# Editing a nanobody against Utp24

The target was the 30S processome protein Utp24 from Thermoproteota, possibly a single domain of it. Nothing was tested at the bench: the structures and the changes in binding all came from computation.

Target sequence: MEAHRMGSDKIAKRTLVLLDSNALLQLYKGVHLFEDIESALESSPEYICPDAILNELEKLSVGKGEIMRAAKLALEIAREKCKTIVTGEESGDRALIKLAAYLSEKGERVLVATSDRELRRKLSILGIKTAYYRESQHRFEVEAKDVL

Starting nanobody (VHH): EVQLVESGGGLVEAGGSLRLSCVASGLTFSTYSMAWFRQVPGQEREFVSHITPEGEFTYYADSVKGRFTISRDNAKNAMYLQMNELKPDDTAVYYCAASTSERPLPTDAEDFDFWGQGTQVTVSS

A model of the two together, with the target as the first chain:
């Protein structure tokens, strides 16, 4: 992590991390989503949730069983940790892609936390890196560190 | 010279609605992120809502989410705040602000370079 001894890191850009619902749902399994990402980035990013992602979690939270419990936890944590951005998209995937592309074009360092392989492939085409849940490691891992 | 001029404030009963306008001059309006802030005497300025230059994305403070809607009309160099379901706690001077910041989602007052004079909104119980 950068030190303030030289004074130059006051203006360093923070990484913007967009959270997909499937990443947030892993919190119920005891996965340390935020700690894993922050450790991999060696920084404190800003977390962003498109409104469509919260809507997806809300729909799941009125169901039953394990998924309902996972969605309730995910929703509570997302409301506290995320800046919620209205994107005009109803689909979580389209909202994430639209917002990530916009931020990247503006020169921001953007990371999308998702384990959906198709979404990761679409983001890769746009040059946008992902953080994804690695089942064998029981943790989130970040694609190549040049995202920073 | 950049000028931002707010209008549409006034006195309204709780549960009522108001629409604020902000008209800009002296800048290329469509290249600026725009925001509304509000301030109660003796308190720090509070972020209300933000809209990106082409209206692609908007963001709301939790206290107004679902009740307020920000919009812009770049052809008229204008930004608006539709305020519904007004509460006494919404009483404040409302300011429009414009950002030259490269930050795409500015929410802190220090991220904004140009400010209007403000318009008073008073919500009676």
């Amino acid at each position: 992590m950068e030190a303030h001894r030289m004074g130059s890191d006051k203006i360093a850009k923070r990484t913007l991390v967009l959270l997909d619902s499937n990443a947030l749902l892993q919190l119920y399994k005891g996965v340390h989503l935020f700690e894993d990402i922050e450790s991999a980035l060696e920084s404190s990013p800003e977390y962003i949730c498109p409104d469509a992602i919260l809507n997806e979690l809300e729909k799941l939270s009125v169901g039953k069983g394990e998924i309902m419990r996972a969605a309730k936890l995910a929703l509570e944590i997302a409301r506290e940790k995320c800046k919620t951005i209205v994107t005009g998209e109803e689909s979580g995937d389209r909202a994430l892609i639209k917002l990530a592309a916009y931020l990247s074009e503006k020169g921001e360092r953007v990371l999308v936390a998702t384990s959906d392989r198709e979404l990761r492939r679409k983001l890769s085409i746009l040059g946008i890196k992902t953080a994804y849940y690695r089942e064998s490691q029981h943790r989130f891992e970040v694609e190549a560190k040049d995202v920073l | 010279e950049v000028q931002l001029v707010e209008s549409g404030g006034g006195l309204v009963e709780a549960g009522g609605s108001l629409r604020l306008s902000c008209v800009a001059s002296g800048l290329t309006f469509s290249t600026y992120s725009m925001a509304w802030f509000r301030q109660v005497p003796g308190q720090e300025r509070e972020f209300v809502s933000h809209i990106t230059p082409e209206g692609e994305f908007t963001y709301y403070a939790d206290s107004v989410k679902g009740r307020f809607t920000i919009s812009r009309d770049n052809a008229k160099n204008a930004m608006y705040l539709q305020m519904n379901e007004l509460k006494p706690d919404d009483t404040a001077v409302y300011y429009c602000a414009a950002s030259t910041s490269e930050r795409p989602l500015p929410t802190d007052a220090e991220d904004f370079d140009f400010w209007g004079q403000g318009t008073q909104v008073t919500v009676s119980s």

Residues are numbered sequentially along each chain, not by an antibody scheme.

The starting design sat where a target strand runs beside a helix. In the binder's CDR2, Phe57 lay against target Ile85, Thr87, Lys98, Leu99 and Tyr102, and binder Thr52 also met that tyrosine. Binder Thr58 made a backbone-to-backbone hydrogen bond with target Val86, which the binder's framework Tyr60 also touched, while binder Tyr59 covered target Lys83, Thr84 and Ile85. In CDR3, binder Pro104 rested on target Leu103, Lys106 and Glu108, and binder Leu105 on target Ile85 and Leu103.

All edits were to the binder. Each design was made from, and compared with, the best one so far, called the reference.

## 1. Positions 56, 57, 59 and 105

Glu56→Gln/Phe57→Glu/Tyr59→Arg/Leu105→Ile sent computed binding sharply down. No reliable pose emerged. Two aromatic rings that had covered target Ile85 and its neighbours were replaced by charged groups, probably a poor match for that nonpolar surface, though no single edit could be blamed.

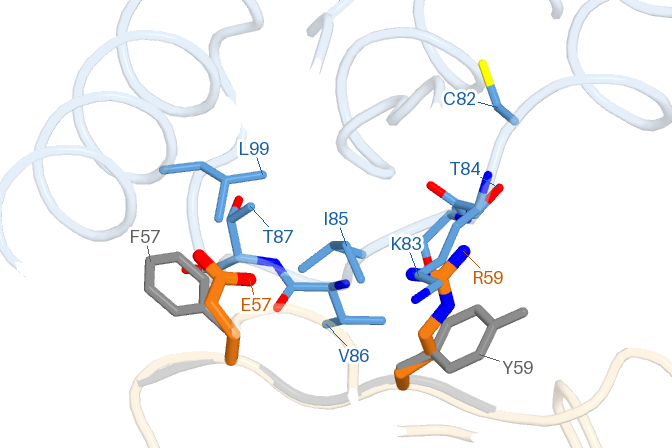
Phe57→Glu/Tyr59→Arg overlaid on the earlier pose, with old side chains in gray, new ones in orange and target residues, including Lys83, Ile85 and Leu99, in blue. The close-ups each come from a single predicted structure, whose polar contacts are dashed; a bond that most other predictions lack is treated as absent in the text.

## 2. Position 105

With Leu105→Arg, the design was expected to be a much weaker binder. It could not be placed on the target with confidence. Leucine had touched target Ile85 and Leu103, and arginine would presumably bring a positive charge onto those hydrophobic side chains, close to target Lys83.

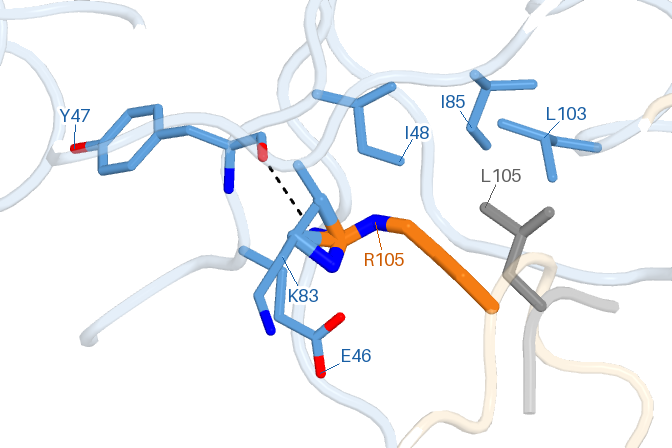
Leu105→Arg with target Glu46, Ile48, Lys83, Ile85 and Leu103.

## 3. Positions 57 and 59

After Phe57→Ala/Tyr59→Lys, computed binding fell steeply. The pose became uncertain. Alanine is too small to span target Ile85, Leu99 and Tyr102 as the ring had, and lysine would put a like charge beside target Lys83. Either or both may have been responsible.

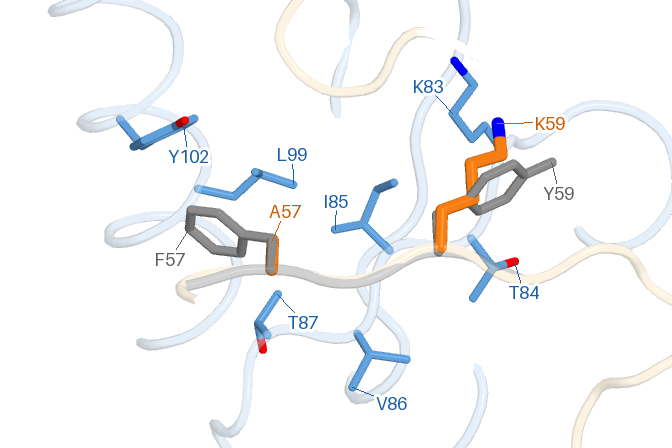
Phe57→Ala/Tyr59→Lys on the earlier pose, beside target Lys83, Ile85, Leu99 and Tyr102.

## 4. Positions 53, 56, 57 and 104

Pro53→Glu/Glu56→Arg/Phe57→Thr/Pro104→Ser gave a design predicted to be a far weaker binder. There was no dependable complex to inspect. Small polar residues replaced both the ring against target Leu99 and the proline against target Leu103, so the two loops plausibly lost nonpolar contact at once.

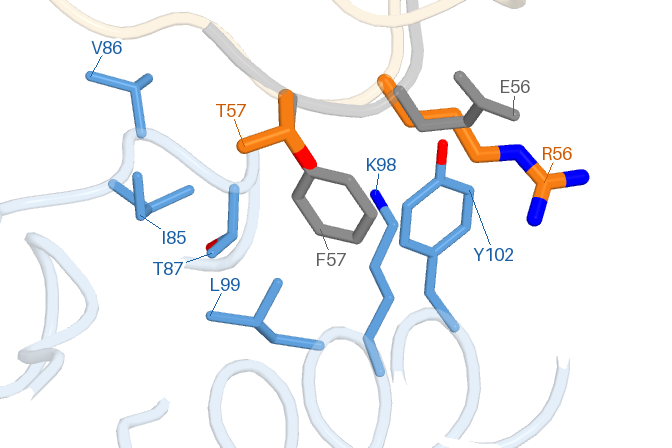
Phe57→Thr/Glu56→Arg on the earlier pose, near target Thr87, Lys98, Leu99 and Tyr102.

## 5. Positions 53, 102, 105 and 112

Pro53→Arg/Glu102→Gly/Leu105→Ile/Phe112→Tyr lowered computed binding. Binder Arg53 came close to target Lys106, a likely repulsion. Binder Ile105 kept target Ile85 but exchanged target Leu103 for Ile48 and Lys83, while the other two edited residues had little or no contact. Elsewhere, binder Pro104 gained target Leu16 and binder Tyr59 lost target Ile85. These effects could not be separated.

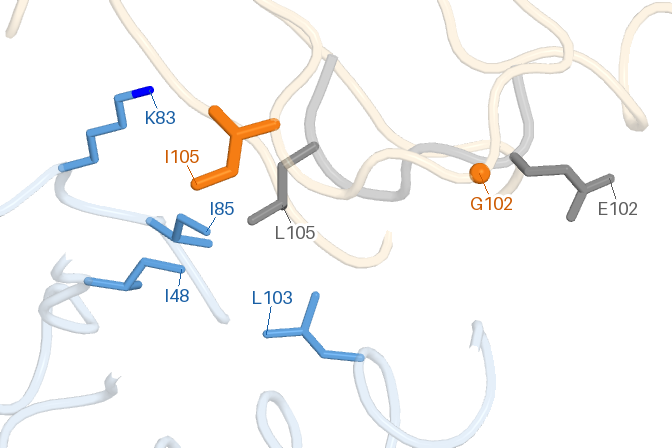
Leu105→Ile/Glu102→Gly with target Ile48, Lys83, Ile85 and Leu103.

## 6. Position 111

Asp111→Glu raised computed binding, and this design replaced the start as the reference. Neither acid made lasting contact with the target, and binder Tyr59 slipped off target Ile85. The contacts did not explain the gain.

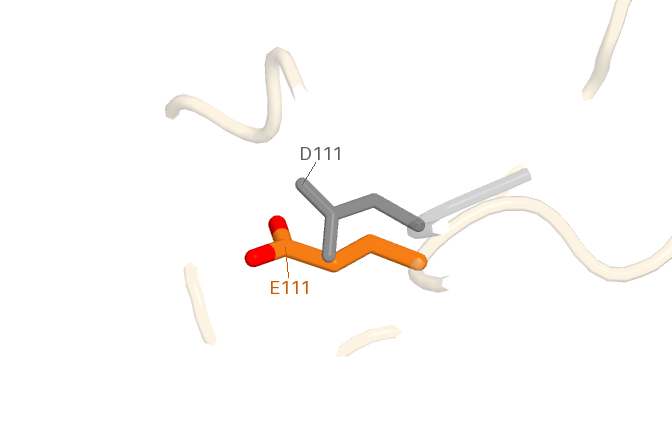
Asp111→Glu, with no target residue near enough to be drawn.

## 7. Positions 57, 103, 104 and 110

The design carrying Phe57→Ile/Arg103→Lys/Pro104→Arg/Glu110→Asp was expected to be a much weaker binder. Its placement was unresolved. In the reference, binder Arg103 had formed a salt bridge with target Glu46, despite lying near target Lys83, and binder Pro104 had nestled against target Tyr102, Leu103, Lys106 and Glu108. A long cation may have fitted the proline's site badly, and isoleucine, although hydrophobic, lacks the flat face of binder Phe57.

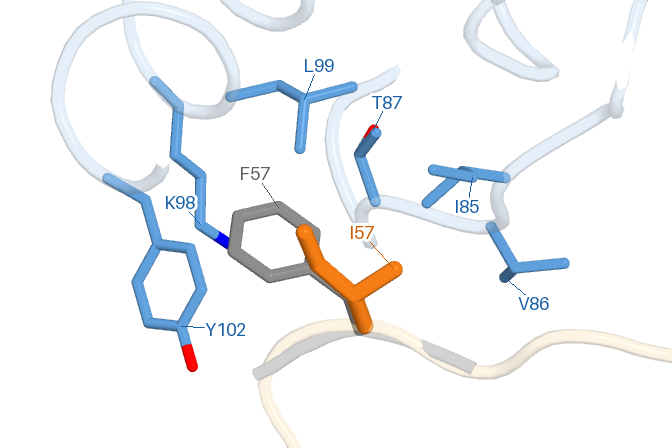
Phe57→Ile on the earlier pose, among target Ile85, Thr87, Lys98, Leu99 and Tyr102.

## 8. Position 52

With Thr52→Ile, computed binding went down. Both side chains leaned on target Tyr102. Binder Glu54 and Glu56 gained salt bridges to target Lys106 and Lys98, respectively, and binder Tyr59 regained target Ile85. These apparently favorable contacts left the decline unexplained.

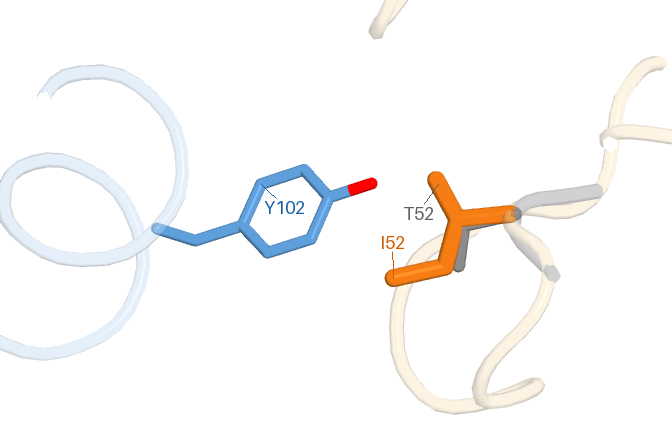
Thr52→Ile beside target Tyr102.

## 9. Position 104

Pro104→Leu was predicted to make a weaker binder. Leucine kept target Tyr102 and Leu103 and reached target Ile85, but gave up target Lys106 and Glu108. Binder Thr52 also lost its hold on target Tyr102. Proline's compact, rigid ring may have seated CDR3 better than a larger hydrophobic side chain could.

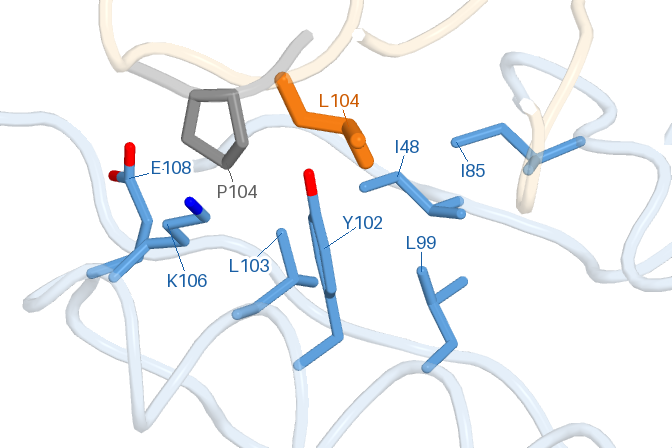
Pro104→Leu with target Ile85, Tyr102, Leu103, Lys106 and Glu108.

## 10. Positions 53, 57, 103 and 107

Pro53→Arg/Phe57→Arg/Arg103→Gln/Thr107→His brought a large drop in computed binding. No convincing pose was found. Arginine at binder position 57 would face a largely nonpolar site bordered by target Lys98, and glutamine could not keep the salt bridge to target Glu46. Both were plausible costs, neither tested alone.

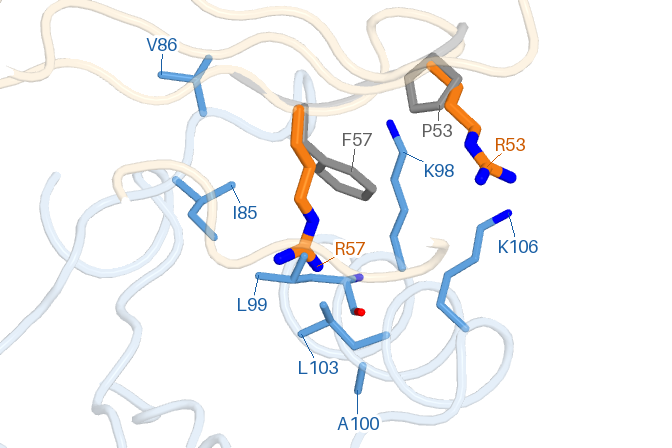
Phe57→Arg/Pro53→Arg on the earlier pose, near target Ile85, Lys98, Leu99 and Lys106.

## 11. Position 59

Tyr59→Phe took computed binding down. The ring stayed on target Lys83 but traded target Thr84 for Ile85. Since only a hydroxyl was removed, that group probably helped to position the ring or suited the polar surroundings of the strand, although no hydrogen bond from it was identified.

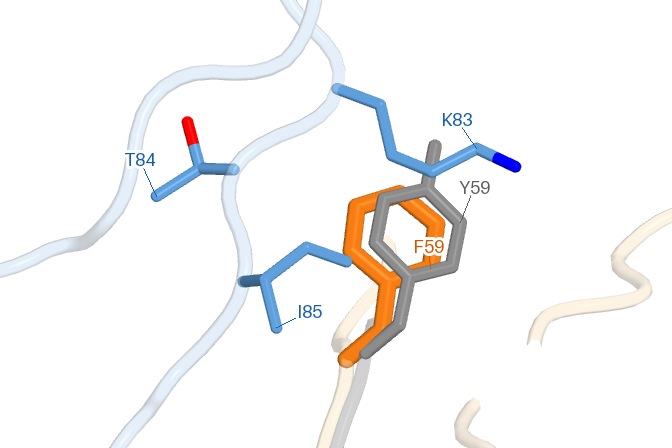
Tyr59→Phe alongside target Lys83, Thr84 and Ile85.

## 12. Positions 53, 56, 57 and 58

With Pro53→Tyr/Glu56→Asn/Phe57→Asp/Thr58→Ile, the nanobody was expected to be a far weaker binder. It adopted a different pose. Binder Tyr53 hydrogen-bonded to the backbone of target Ser115 and Arg117, binder Asp57 to target Gln26, and the backbone of binder Ile58 to target Lys29. These polar contacts apparently did not make up for leaving the surface around target Ile85, Val86 and Tyr102.

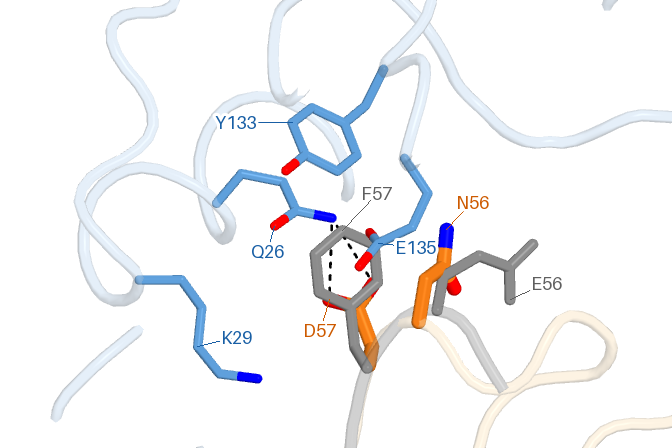
Phe57→Asp/Glu56→Asn, with the old binder laid onto the new pose, near target Gln26, Lys29, Tyr133 and Glu135.

## 13. Position 53

Pro53→His was enough to drive computed binding far down. Each residue only grazed target Tyr102, and the one contact lost was between binder Pro104 and target Lys106. That hardly accounted for so large an effect. Proline may have mattered by holding CDR2 in shape.

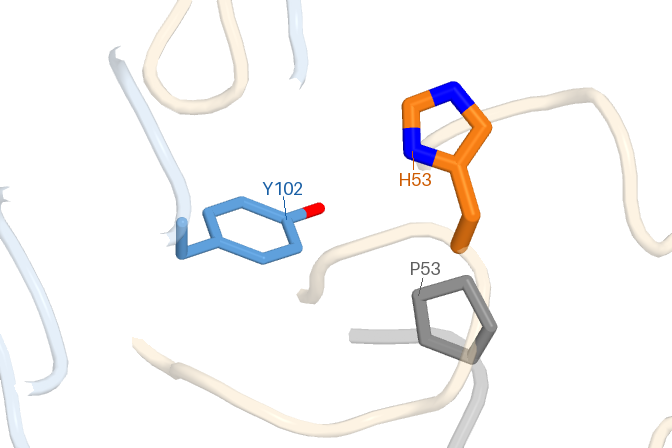
Pro53→His next to target Tyr102.

## 14. Positions 52, 56, 103 and 110

Thr52→Ser/Glu56→Ala/Arg103→Thr/Glu110→Asp yielded a design expected to be a weaker binder. Every side chain became smaller. Binder positions 52 and 56 no longer pressed on target Tyr102, position 103 lost its salt bridge to target Glu46, and position 110 lost a glancing contact with target Arg5. The losses may have added up, outweighing any relief from removing a positive charge near target Lys83.

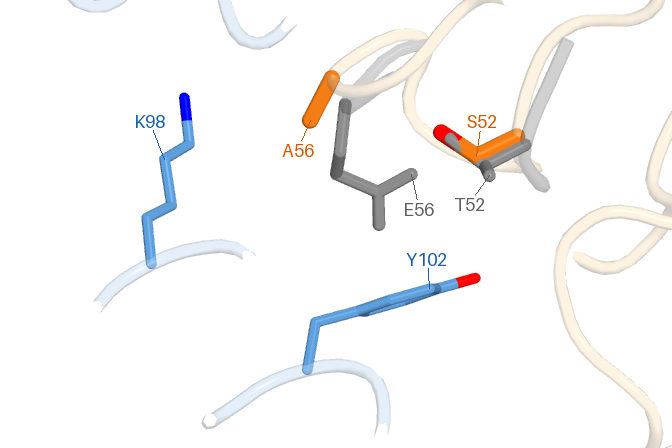
Glu56→Ala/Thr52→Ser with target Lys98 and Tyr102.

## 15. Positions 52 and 105

With Thr52→Ile/Leu105→Tyr, the design was expected to be a stronger binder, and both edits joined Asp111→Glu in the reference. Where leucine had touched target Ile85 and Leu103, tyrosine lay against target Glu46, Ile48 and Lys83 and hydrogen-bonded to that glutamate. Binder Ile52 stayed on target Tyr102. Binder Glu54 gained a hydrogen bond to target Tyr102 and a salt bridge to target Lys106, binder Pro104 let go of those two residues, and binder Tyr59 recovered target Ile85.

Thr52→Ile alone had lowered computed binding in design 8, which pointed to the tyrosine as the source of the gain, at least alongside binder Ile52. Its ring and hydroxyl seemed well suited to a nonpolar patch with an acidic rim.

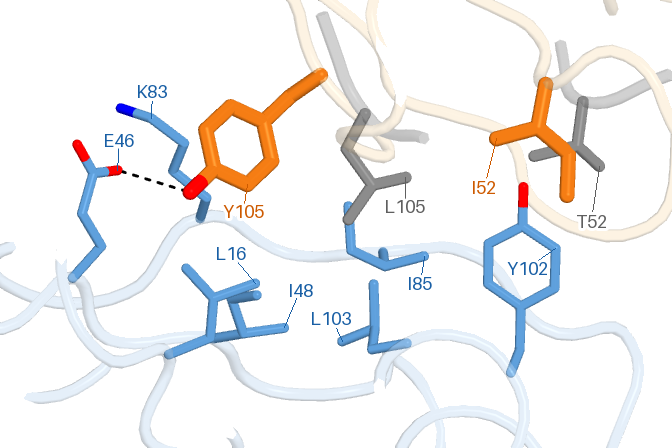
Leu105→Tyr/Thr52→Ile with target Glu46, Ile48, Lys83, Ile85 and Tyr102.

## 16. Positions 31, 54, 109 and 110

After Thr31→Asp/Glu54→Ser/Ala109→Glu/Glu110→Asp, computed binding went up, and all four edits passed into the reference. Binder Ser54 gave up the glutamate's bonds to target Tyr102 and Lys106. Binder Glu102 in CDR3 took over those partners, with a backbone hydrogen bond to the tyrosine and a salt bridge to the lysine. The other edited positions had no persistent target contact before or after. The handover between loops may have helped, but no edit was isolated.

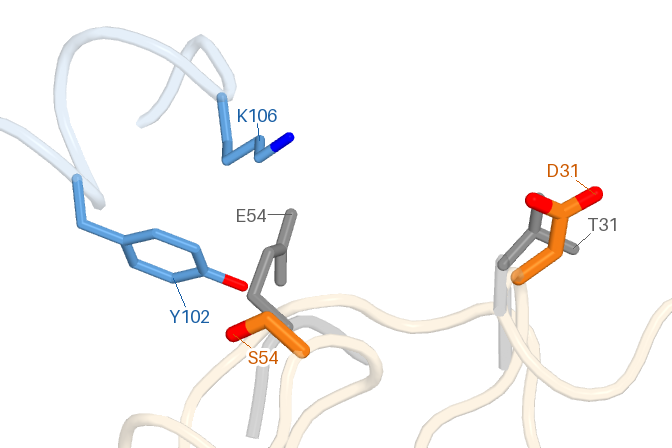
Glu54→Ser/Thr31→Asp with target Tyr102 and Lys106.

## 17. Positions 58 and 106

Thr58→Ser/Pro106→Leu was predicted to give a weaker binder. The backbone hydrogen bond from binder position 58 to target Val86 survived, and binder position 106 had no stable contact in either form, so the contacts offered no explanation. Threonine's preference for strands or proline's stiffness may have been missed.

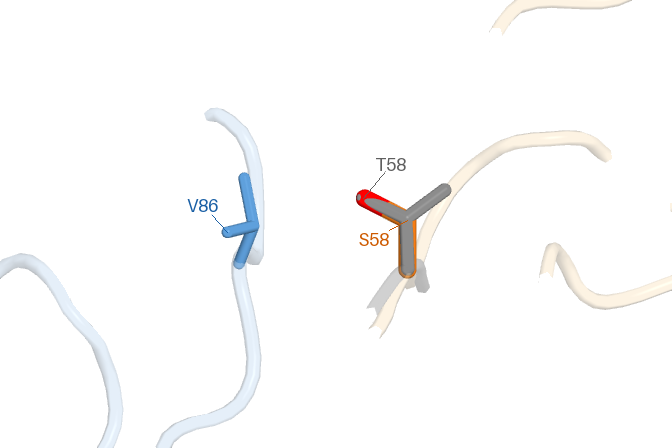
Thr58→Ser beside target Val86.

## 18. Positions 58, 103, 104 and 105

With Thr58→Ile/Arg103→Lys/Pro104→Glu/Tyr105→Thr, computed binding dropped a long way. No trustworthy pose remained. In the reference, binder Arg103 had formed salt bridges with target Glu46 and Glu108, and binder Pro104 had sat on target Ile85 and Leu103. Glutamate would put a charge on that hydrophobic pair, and threonine would probably fall short of target Glu46, though each edit's share was unknown.

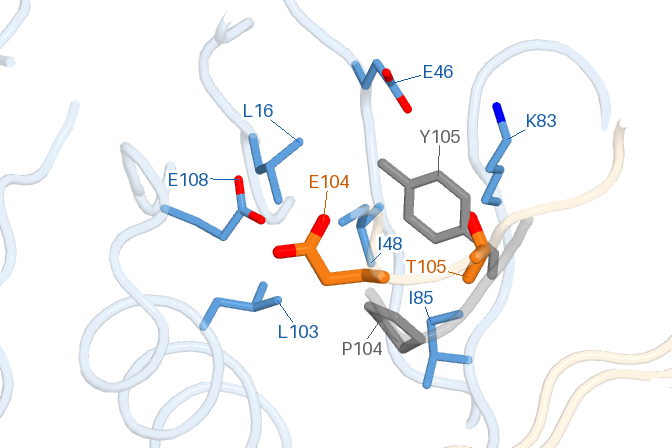
Pro104→Glu/Tyr105→Thr on the earlier pose, near target Glu46, Ile48, Ile85, Leu103 and Glu108.

## The best design

Design 16 was the best overall and was expected to be a much stronger binder than the start, with a confidently predicted interface. It carried Thr31→Asp/Thr52→Ile/Glu54→Ser/Leu105→Tyr/Ala109→Glu/Glu110→Asp/Asp111→Glu.

Final sequence: EVQLVESGGGLVEAGGSLRLSCVASGLTFSDYSMAWFRQVPGQEREFVSHIIPSGEFTYYADSVKGRFTISRDNAKNAMYLQMNELKPDDTAVYYCAASTSERPYPTDEDEFDFWGQGTQVTVSS

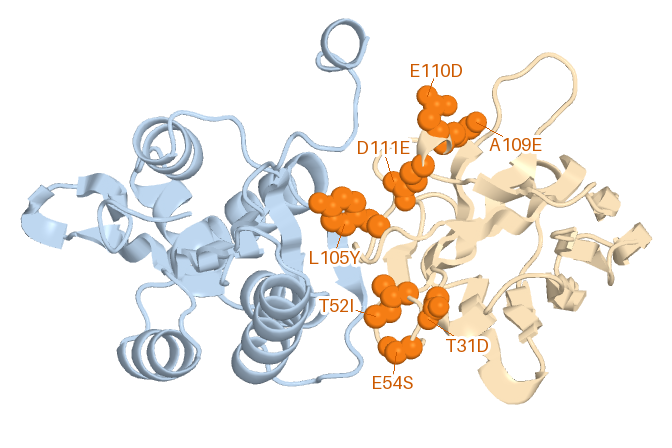
The whole final complex, with the target in pale blue, the binder in pale orange and side chains that differ from the start as orange spheres.

## What this target wants from a binder

The predictions favor aromatic cover over the strand and helix around target Ile85, Leu99 and Tyr102. In the binder's CDR2, that means phenylalanine at 57, tyrosine rather than phenylalanine at 59, and a backbone at 58 that pairs with target Val86. Every design that replaced binder Phe57 fared far worse, although each also carried other edits. In CDR3, they favor a compact proline at 104 against target Ile85 and Leu103, and a tyrosine at 105 that can both cover target Ile48 and hydrogen-bond to target Glu46.

Around this core, the favored design matches the target's charges: binder Glu56 with target Lys98, binder Glu102 with target Lys106, and binder Arg103 with target Glu46 and Glu108. None of these pairs was tested on its own.

The predictions argue against charged or small polar side chains at binder positions 57, 59, 104 and 105, most directly arginine at 105. They also favor keeping binder Pro53, despite its slight contact. Contacts alone were an incomplete guide: computed binding fell in one design that gained salt bridges, and rose with glutamate at binder position 111, which had no steady partner on the target.